# A minibinder against methylated-DNA-[protein]-cysteine S-methyltransferase

This site asks a binder to cover nonpolar surface in the midst of charge. Loop prolines and leucines lie among glutamates and other polar residues, and water has to be displaced from the former without leaving the latter buried and unpaired. The target is methylated-DNA-[protein]-cysteine S-methyltransferase, a DNA repair protein, from Pseudomonadota.

Target sequence: MVMLYLFNSPLGPISYRWDGEACQEVSLSAQIGMPESVDPVSEWLNAYFSNQQAPLPLLAEAATPFQERMRQGLLAIPFGEVRTYGEIAATLHTAPRAMGQALGGNPLPILIPCHRIIAADGLGGFSCGIEWKKKLLKFERSF

Starting binder, 64 residues: NEEELRETRAALARVFREIDEWQAKLNGAIRNGGSGARKRRFRRELRRLFRIWFALKRRERALQ

Modelled complex:
């Protein structure tokens, strides 16, 4: 059974879908009436917002091999650091525009840190809204 | 008690290293186009390790 849970973060409410084994989705939009849970996702989020380490929970399998490679490239970007679309695209042997399209479909923001990818001339886009991207980057740089 | 907490944290560190090792195996299989069966086996081992991790985290919280 996939359940929707609420995590109250210092940057605002986060909801996520957890099936007892893997995280299926993270949403940065507030939803009313969601229960809280003690699970590997909430434990990782507690650690993230405390600048502590926890093992990444199991995640829903990526839809394509390319999306899985992108996921691994993003996870390699350290907390508090950023990379440009061009830098990641070069690492993955793809074009920056294709990279941007793939990032827009990330169902697991924060856990898969797509907020750490920026444009050469600014923040670029973010599927969850630019205000959340700004908050996440500011939070990470405050350490 | 402080000794029990130290032992629990040492166990957490060991399990974290094992999770890292198995995650590296899974990542390697993904990069190299490994079989679905191999990836499923690695995910099964990770699920086992996460159950141990979670039990140890519960114990750590109880001892603090």
């Amino acid at each position: 059974m996939v359940m929707l849970y609420l995590f109250n973060s210092p940057l605002g409410p986060i909801s996520y879908r957890w099936d007892g084994e893997a995280c299926q989705e993270v949403s940065l939009s507030a939803q009313i009436g969601m229960p809280e849970s003690v699970d590997p996702v909430s434990e990782w989020l507690n650690a993230y917002f405390s600048n502590q380490q926890a093992p990444l929970p199991l995640l829903a399998e990526a839809a394509t091999p390319f999306q899985e490679r992108m996921r691994q490239g993003l996870l390699a970007i350290p907390f508090g650091e950023v990379r440009t679309y061009g830098e990641i695209a070069a690492t993955l042997h793809t074009a920056p525009r294709a990279m941007g399209q793939a990032l827009g479909g990330n169902p697991l923001p924060i856990l898969i840190p797509c907020h750490r990818i920026i444009a050469a001339d600014g923040l670029g886009g973010f599927s969850c809204g630019i205000e959340w991207k700004k908050k996440l980057l500011k939070f990470e740089r405050s350490f | 008690n402080e000794e029990e907490l130290r032992e629990t944290r040492a166990a957490l560190a060991r399990v974290f290293r094992e999770i890292d090792e198995w995650q590296a195996k899974l990542n390697g299989a993904i990069r190299n186009g490994g079989s679905g069966a191999r990836k499923r086996r690695f995910r099964r081992e990770l699920r086992r390790l996460f159950r141990i991790w979670f039990a140890l985290k519960r114990r750590e919280r109880a001892l603090q």

All structures and outcomes here are computed predictions, and none comes from an experiment.

The binder meets the target with two helices. On helix 1, F16 and I19 lie against the target loop around P55, while N27 and I30 reach target Q72 and E68, respectively. Helix 2 lays L46, F50, W53 and F54 across the target's loops, and its R47 and R61 form salt bridges with target E21 and E43. Each mutant is made from the current lead and compared with it, and substitutions carry forward only if the mutant ranks better.

## Helix 2 and its polar surroundings

Mutant 1 combines R to A at position 43 with K to I at position 57, and it ranks far worse. In the starting design, binder R43 only grazes target L58, L59, E61 and E68, and binder K57 only brushes target E43. The mutant cannot be placed reliably on the target. Losing positive charge near glutamates may matter, but the two substitutions cannot be judged separately.

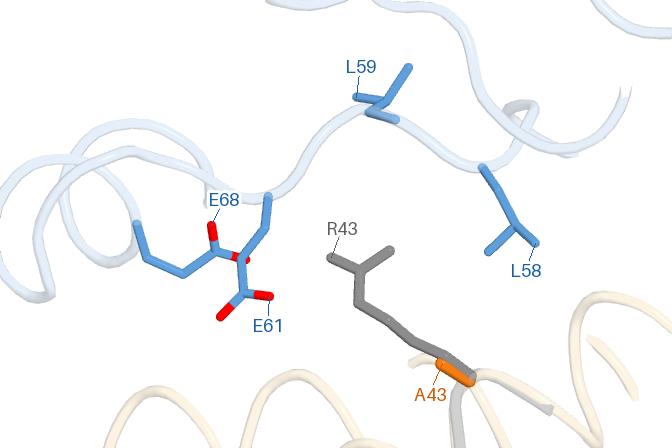
R to A at position 43, overlaid on the earlier pose, with the old side chain in gray, the new one in orange and target L58, L59, E61 and E68 in blue. In every panel, a dashed line is a polar contact in that particular model; the text counts only contacts that most of the models share.

Mutant 2 carries R to E at position 47 and W to A at position 53, and predicted binding is weaker. Binder R47 pairs with target E21 and rests on L58, while binder W53 covers target P55. No dependable complex emerges for the mutant. Charge repulsion, loss of the large ring, or both could be responsible.

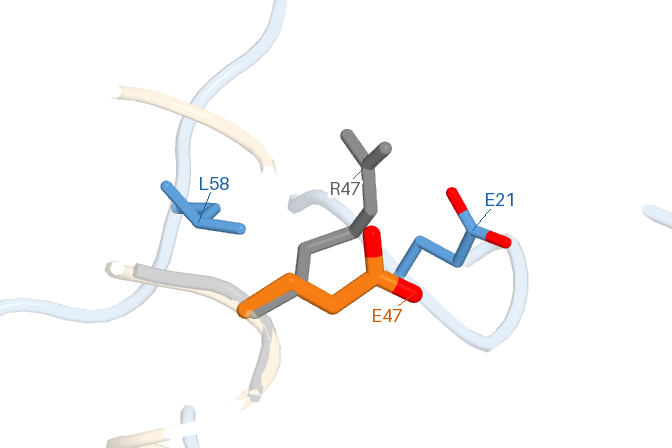
R to E at position 47, overlaid on the earlier pose, near target E21 and L58.

With W to F at position 53 alone, computed binding goes down. The binder's placement is again uncertain, so the fate of the contact with target P55 is unknown. An aromatic ring is apparently not enough, and the greater breadth of tryptophan may count.

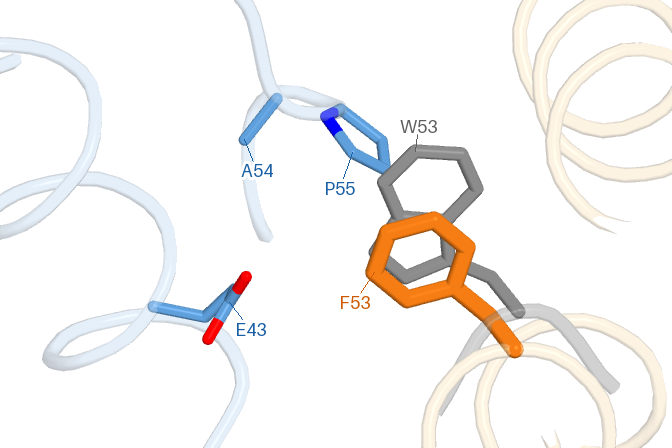
W to F at position 53, beside target E43, A54 and P55.

## Helix 1 and the target's proline loop

Mutant 4, R to I at position 31, ranks far better and becomes the current lead. The arginine has no lasting contact with the target, whereas the isoleucine packs against target E68 and R69. Its helix 1 neighbor, I30, also gains a contact with target E61. Charged side chains have nonpolar stems, and a compact hydrophobic residue can plausibly settle on them without bringing another positive charge toward target R69.

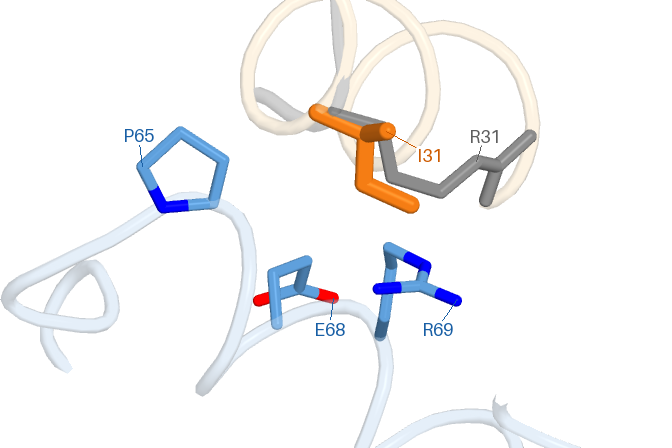
R to I at position 31, with the old binder overlaid on the new pose, near target P65, E68 and R69.

F to N at position 50 makes predicted binding much weaker. In the current lead, this helix 2 ring sits against target P40, P55 and P57, while asparagine only skims L56, P57 and L58. Helix 1 contacts rearrange too: binder I30 trades target E61 for R69 and Q72, binder I31 trades target E68 for Q72, and binder Q23 loses a hydrogen bond to the backbone of target L56. Proline rings pack well against aromatic faces, so a small amide probably leaves this patch poorly covered.

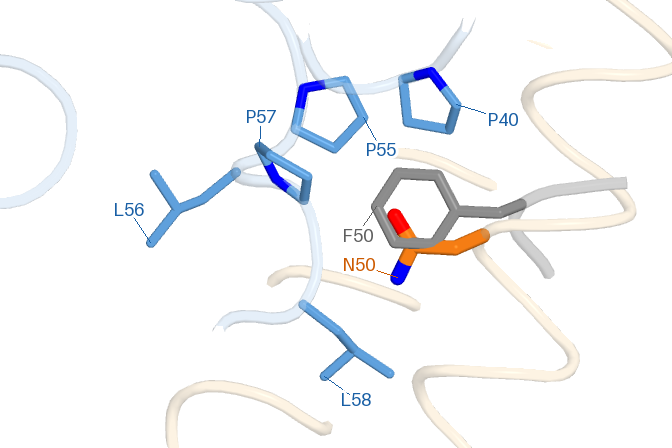
F to N at position 50, with target P40 and P55 through L58.

Mutant 6 has F to E at position 50 and ranks far worse. The ring that covers the target's prolines is gone, and no trustworthy pose is found. The likely cost is that of putting a carboxylate on a largely nonpolar patch.

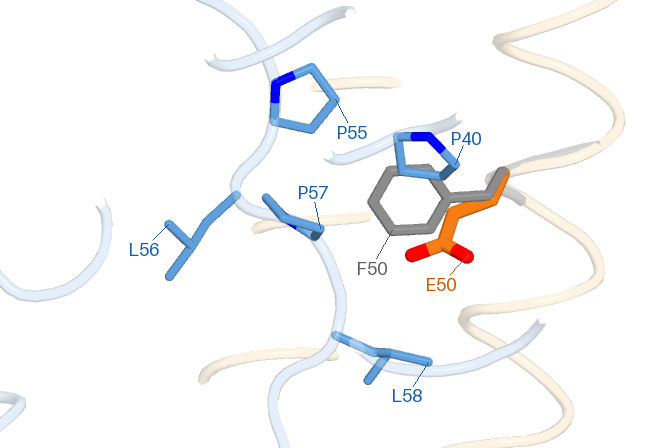
F to E at position 50, overlaid on the earlier pose, with target P40 and P55 through L58.

After F to I at position 16, computed binding goes down sharply. From helix 1, phenylalanine spans target Q53, A54 and P55, but isoleucine reaches only P55. The hydrogen bond from binder N27 to target Q72 also disappears. Both side chains are hydrophobic, which points to shape and reach as the difference.

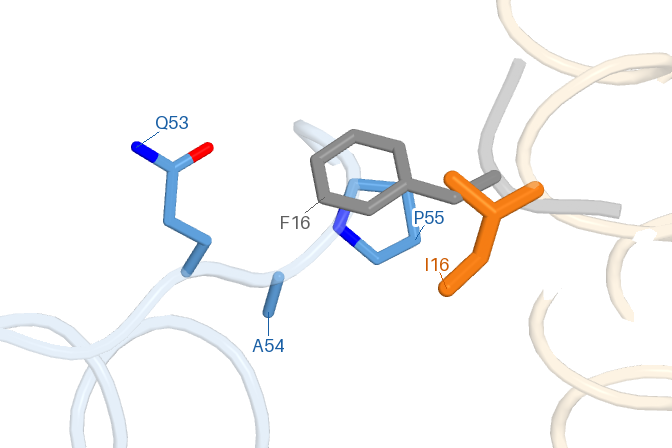
F to I at position 16, beside target Q53, A54 and P55.

Mutant 8, I to F at position 30, ranks worse. Either side chain lies against target E61 and E68, but the mutant lacks the current lead's salt bridge between binder R43 and target E61. The bulkier ring may disturb that neighboring charge pair.

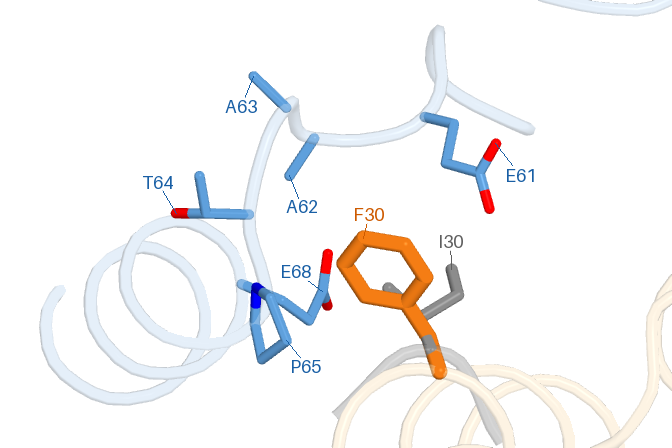
I to F at position 30, with target E61 through P65 and E68.

Predicted binding is far weaker with V in place of F at position 16. Valine keeps none of the ring's steady contacts with target Q53, A54 and P55. As with isoleucine, a short, branched side chain seems unable to stretch along this loop.

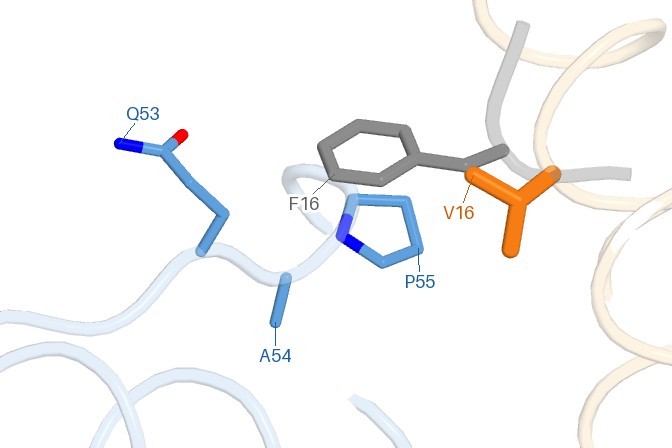
F to V at position 16, beside target Q53, A54 and P55.

D to Q at position 20 leaves the ranking about the same and is not kept. Neither residue at this helix 1 position engages the target consistently, which probably explains why removing the charge matters so little.

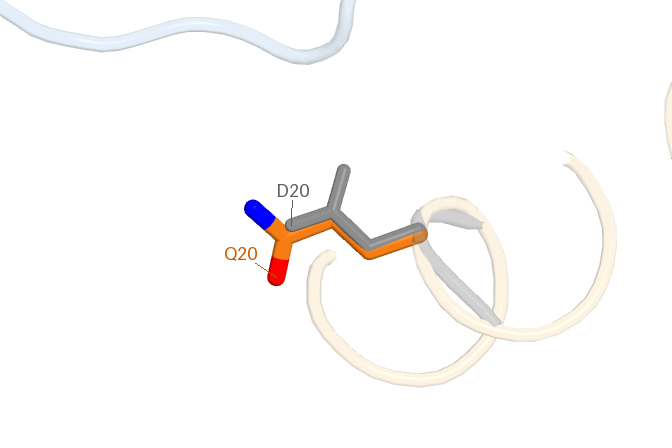
D to Q at position 20, with no target residue close enough to draw.

Mutant 11 has I to D at position 30, and computed binding goes down. Isoleucine rests on target E61 and E68. Aspartate still touches E68 but places its negative charge close to both, making repulsion a likely cause. Binder R43 also gives up its salt bridge with target E61 and hydrogen bonds to the backbone of target L59.

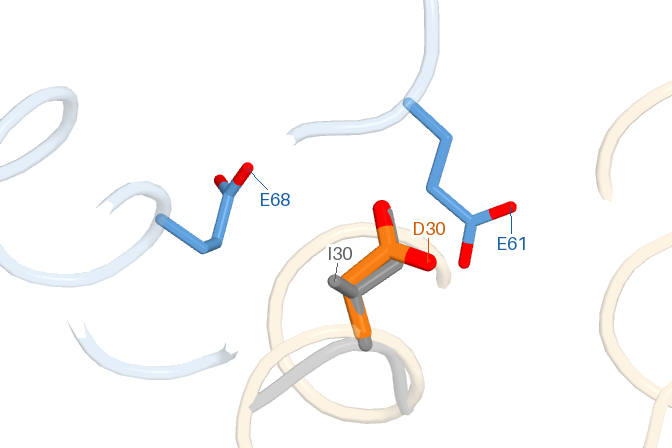
I to D at position 30, near target E61 and E68.

Mutant 12 pairs F to H at position 16 with L to M at position 46. It ranks better, and both substitutions join I31 in the current lead. Histidine covers target Q53, A54 and P55 as phenylalanine does, consistent with a flat ring suiting this loop. On helix 2, methionine takes over leucine's contact with target L58. Binder Q23 loses its hydrogen bond to the backbone of target L56. These contacts do not explain the gain, and neither substitution can be credited alone.

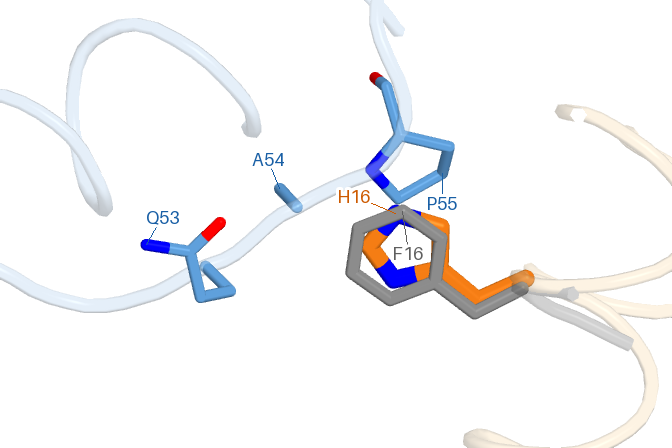
F to H at position 16, beside target Q53, A54 and P55.

With V to T at position 15, predicted binding is essentially unchanged, and valine stays. Although the position adjoins binder H16, neither side chain holds a contact with the target, so the added hydroxyl presumably has little to act on.

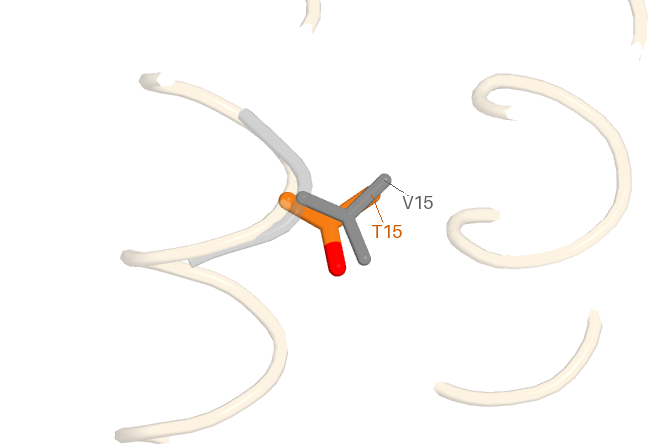
V to T at position 15, with no target residue within drawing range.

## Helix 2 and the connecting loop

Mutant 14, K to T at position 39, ranks far worse. The helix 2 lysine lies along target E61 and forms a salt bridge with it, whereas threonine makes no steady contact. Binder R43 picks up packing on target L58 and a hydrogen bond to the backbone of L59, evidently without compensating. Lysine's length and charge probably both serve this glutamate.

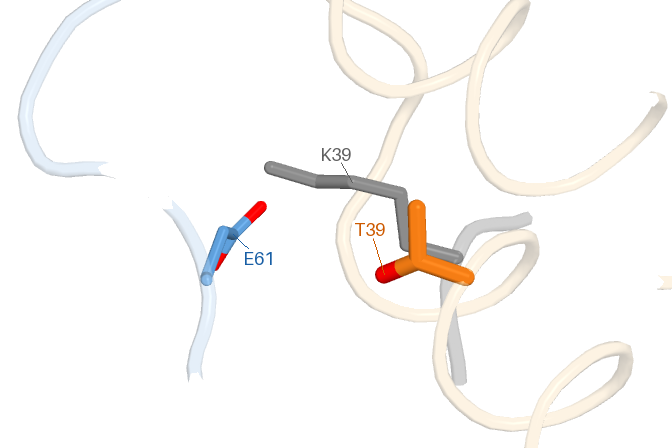
K to T at position 39, near target E61.

F to I at position 54 leaves computed binding about level and is not carried forward. Phenylalanine covers target V38, D39, P40 and E43, and isoleucine retains all but V38. An aromatic ring appears to be dispensable at this point on helix 2.

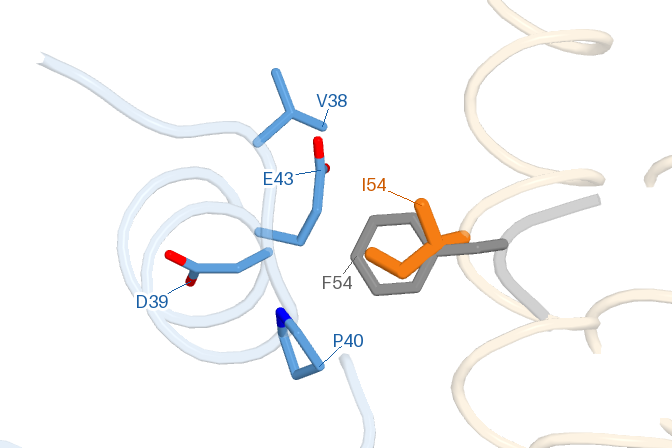
F to I at position 54, with target V38, D39, P40 and E43.

F to M at position 54 makes predicted binding stronger, and this mutant becomes the current lead. Methionine meets the same target residues as phenylalanine: V38, D39, P40 and E43. Its flexible chain may follow this partly acidic surface more closely, though the unchanged partners do not establish a reason.

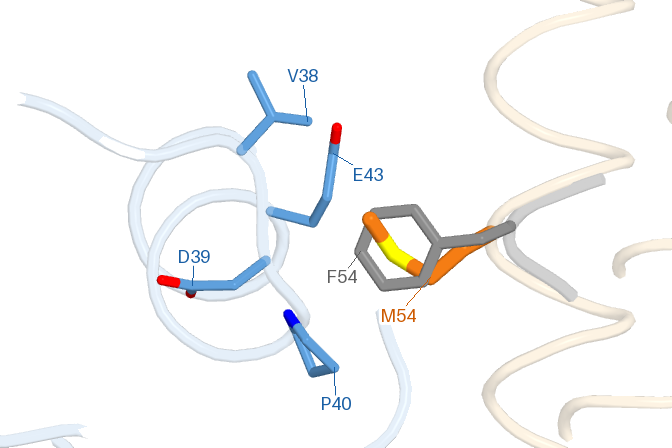
F to M at position 54, with target V38, D39, P40 and E43.

Mutant 17, G to D at position 34, ranks about the same, so glycine remains. The position lies in the loop between the binder's helices, and neither residue stays in touch with the target. The loop seems to tolerate the added side chain and its charge.

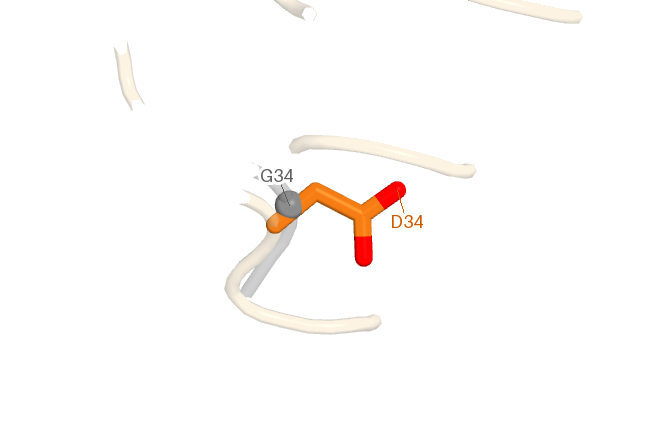
G to D at position 34, with no target residue near enough to show.

Mutant 18 makes F to E at position 50 in the current lead, and it ranks worse. Here phenylalanine contacts target P40, P55, L56 and P57. Glutamate keeps only P40 and adds a hydrogen bond to the backbone of target L58. Binder R43 exchanges its salt bridge with target E61 for a hydrogen bond to the backbone of target L59. The penalty is smaller than in mutant 6, but the new polar contacts apparently cannot replace the ring's packing.

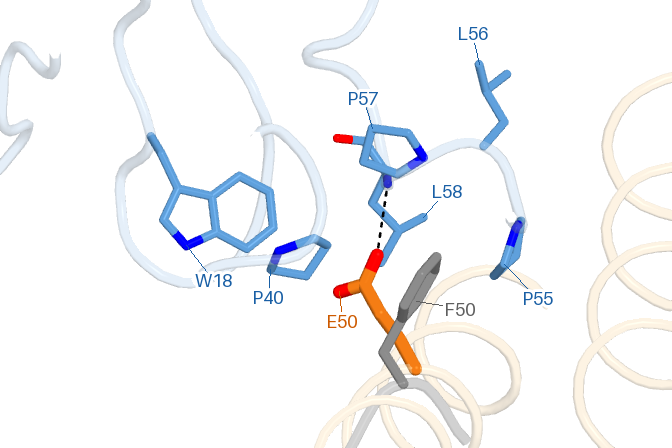
F to E at position 50, with target W18, P40 and P55 through L58.

## The whole interface

The best design overall is mutant 16: NEEELRETRAALARVHREIDEWQAKLNGAIINGGSGARKRRFRREMRRLFRIWMALKRRERALQ

It carries F to H at position 16, R to I at position 31, L to M at position 46 and F to M at position 54. It ranks far better than the starting design, and its interface is predicted with confidence.

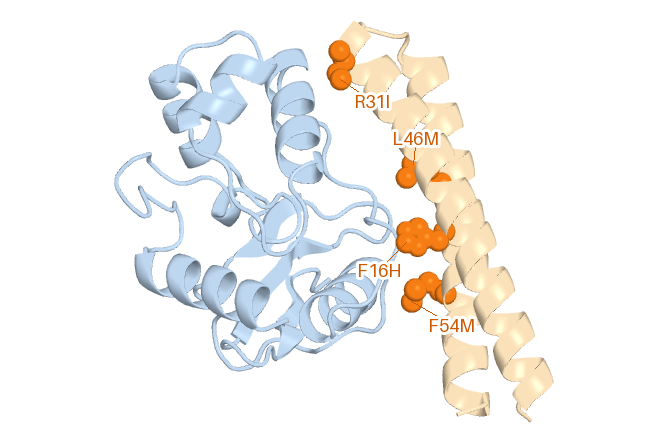
The final complex, with the target in pale blue, the binder in pale orange and side chains that differ from the start as orange spheres.

Against this target, the predictions favor rings along the loop from Q53 to P57. Binder position 50 prefers phenylalanine to asparagine or glutamate, position 53 prefers tryptophan to phenylalanine, and position 16 accepts phenylalanine or histidine. Binder I19 and M46 add packing on target P55 and L58, although H16 and M46 are only tested together. On either side, the predictions favor nonpolar residues even where the target is charged: isoleucine at binder positions 30 and 31 against target E61, E68 and R69, and methionine at binder position 54 near target P40.

They also favor long, positive side chains facing the glutamates. Binder K39 with target E61 is the clearest case, and binder R43, R47 and R61 pair with target E61, E21 and E43, respectively. The substitutions to avoid, by these predictions, are those that strip such charges or put a short branched residue at binder position 16, a polar one at 50, or an acid or bulky ring at 30. The substitutions tried at binder positions 15, 20 and 34 make little predicted difference.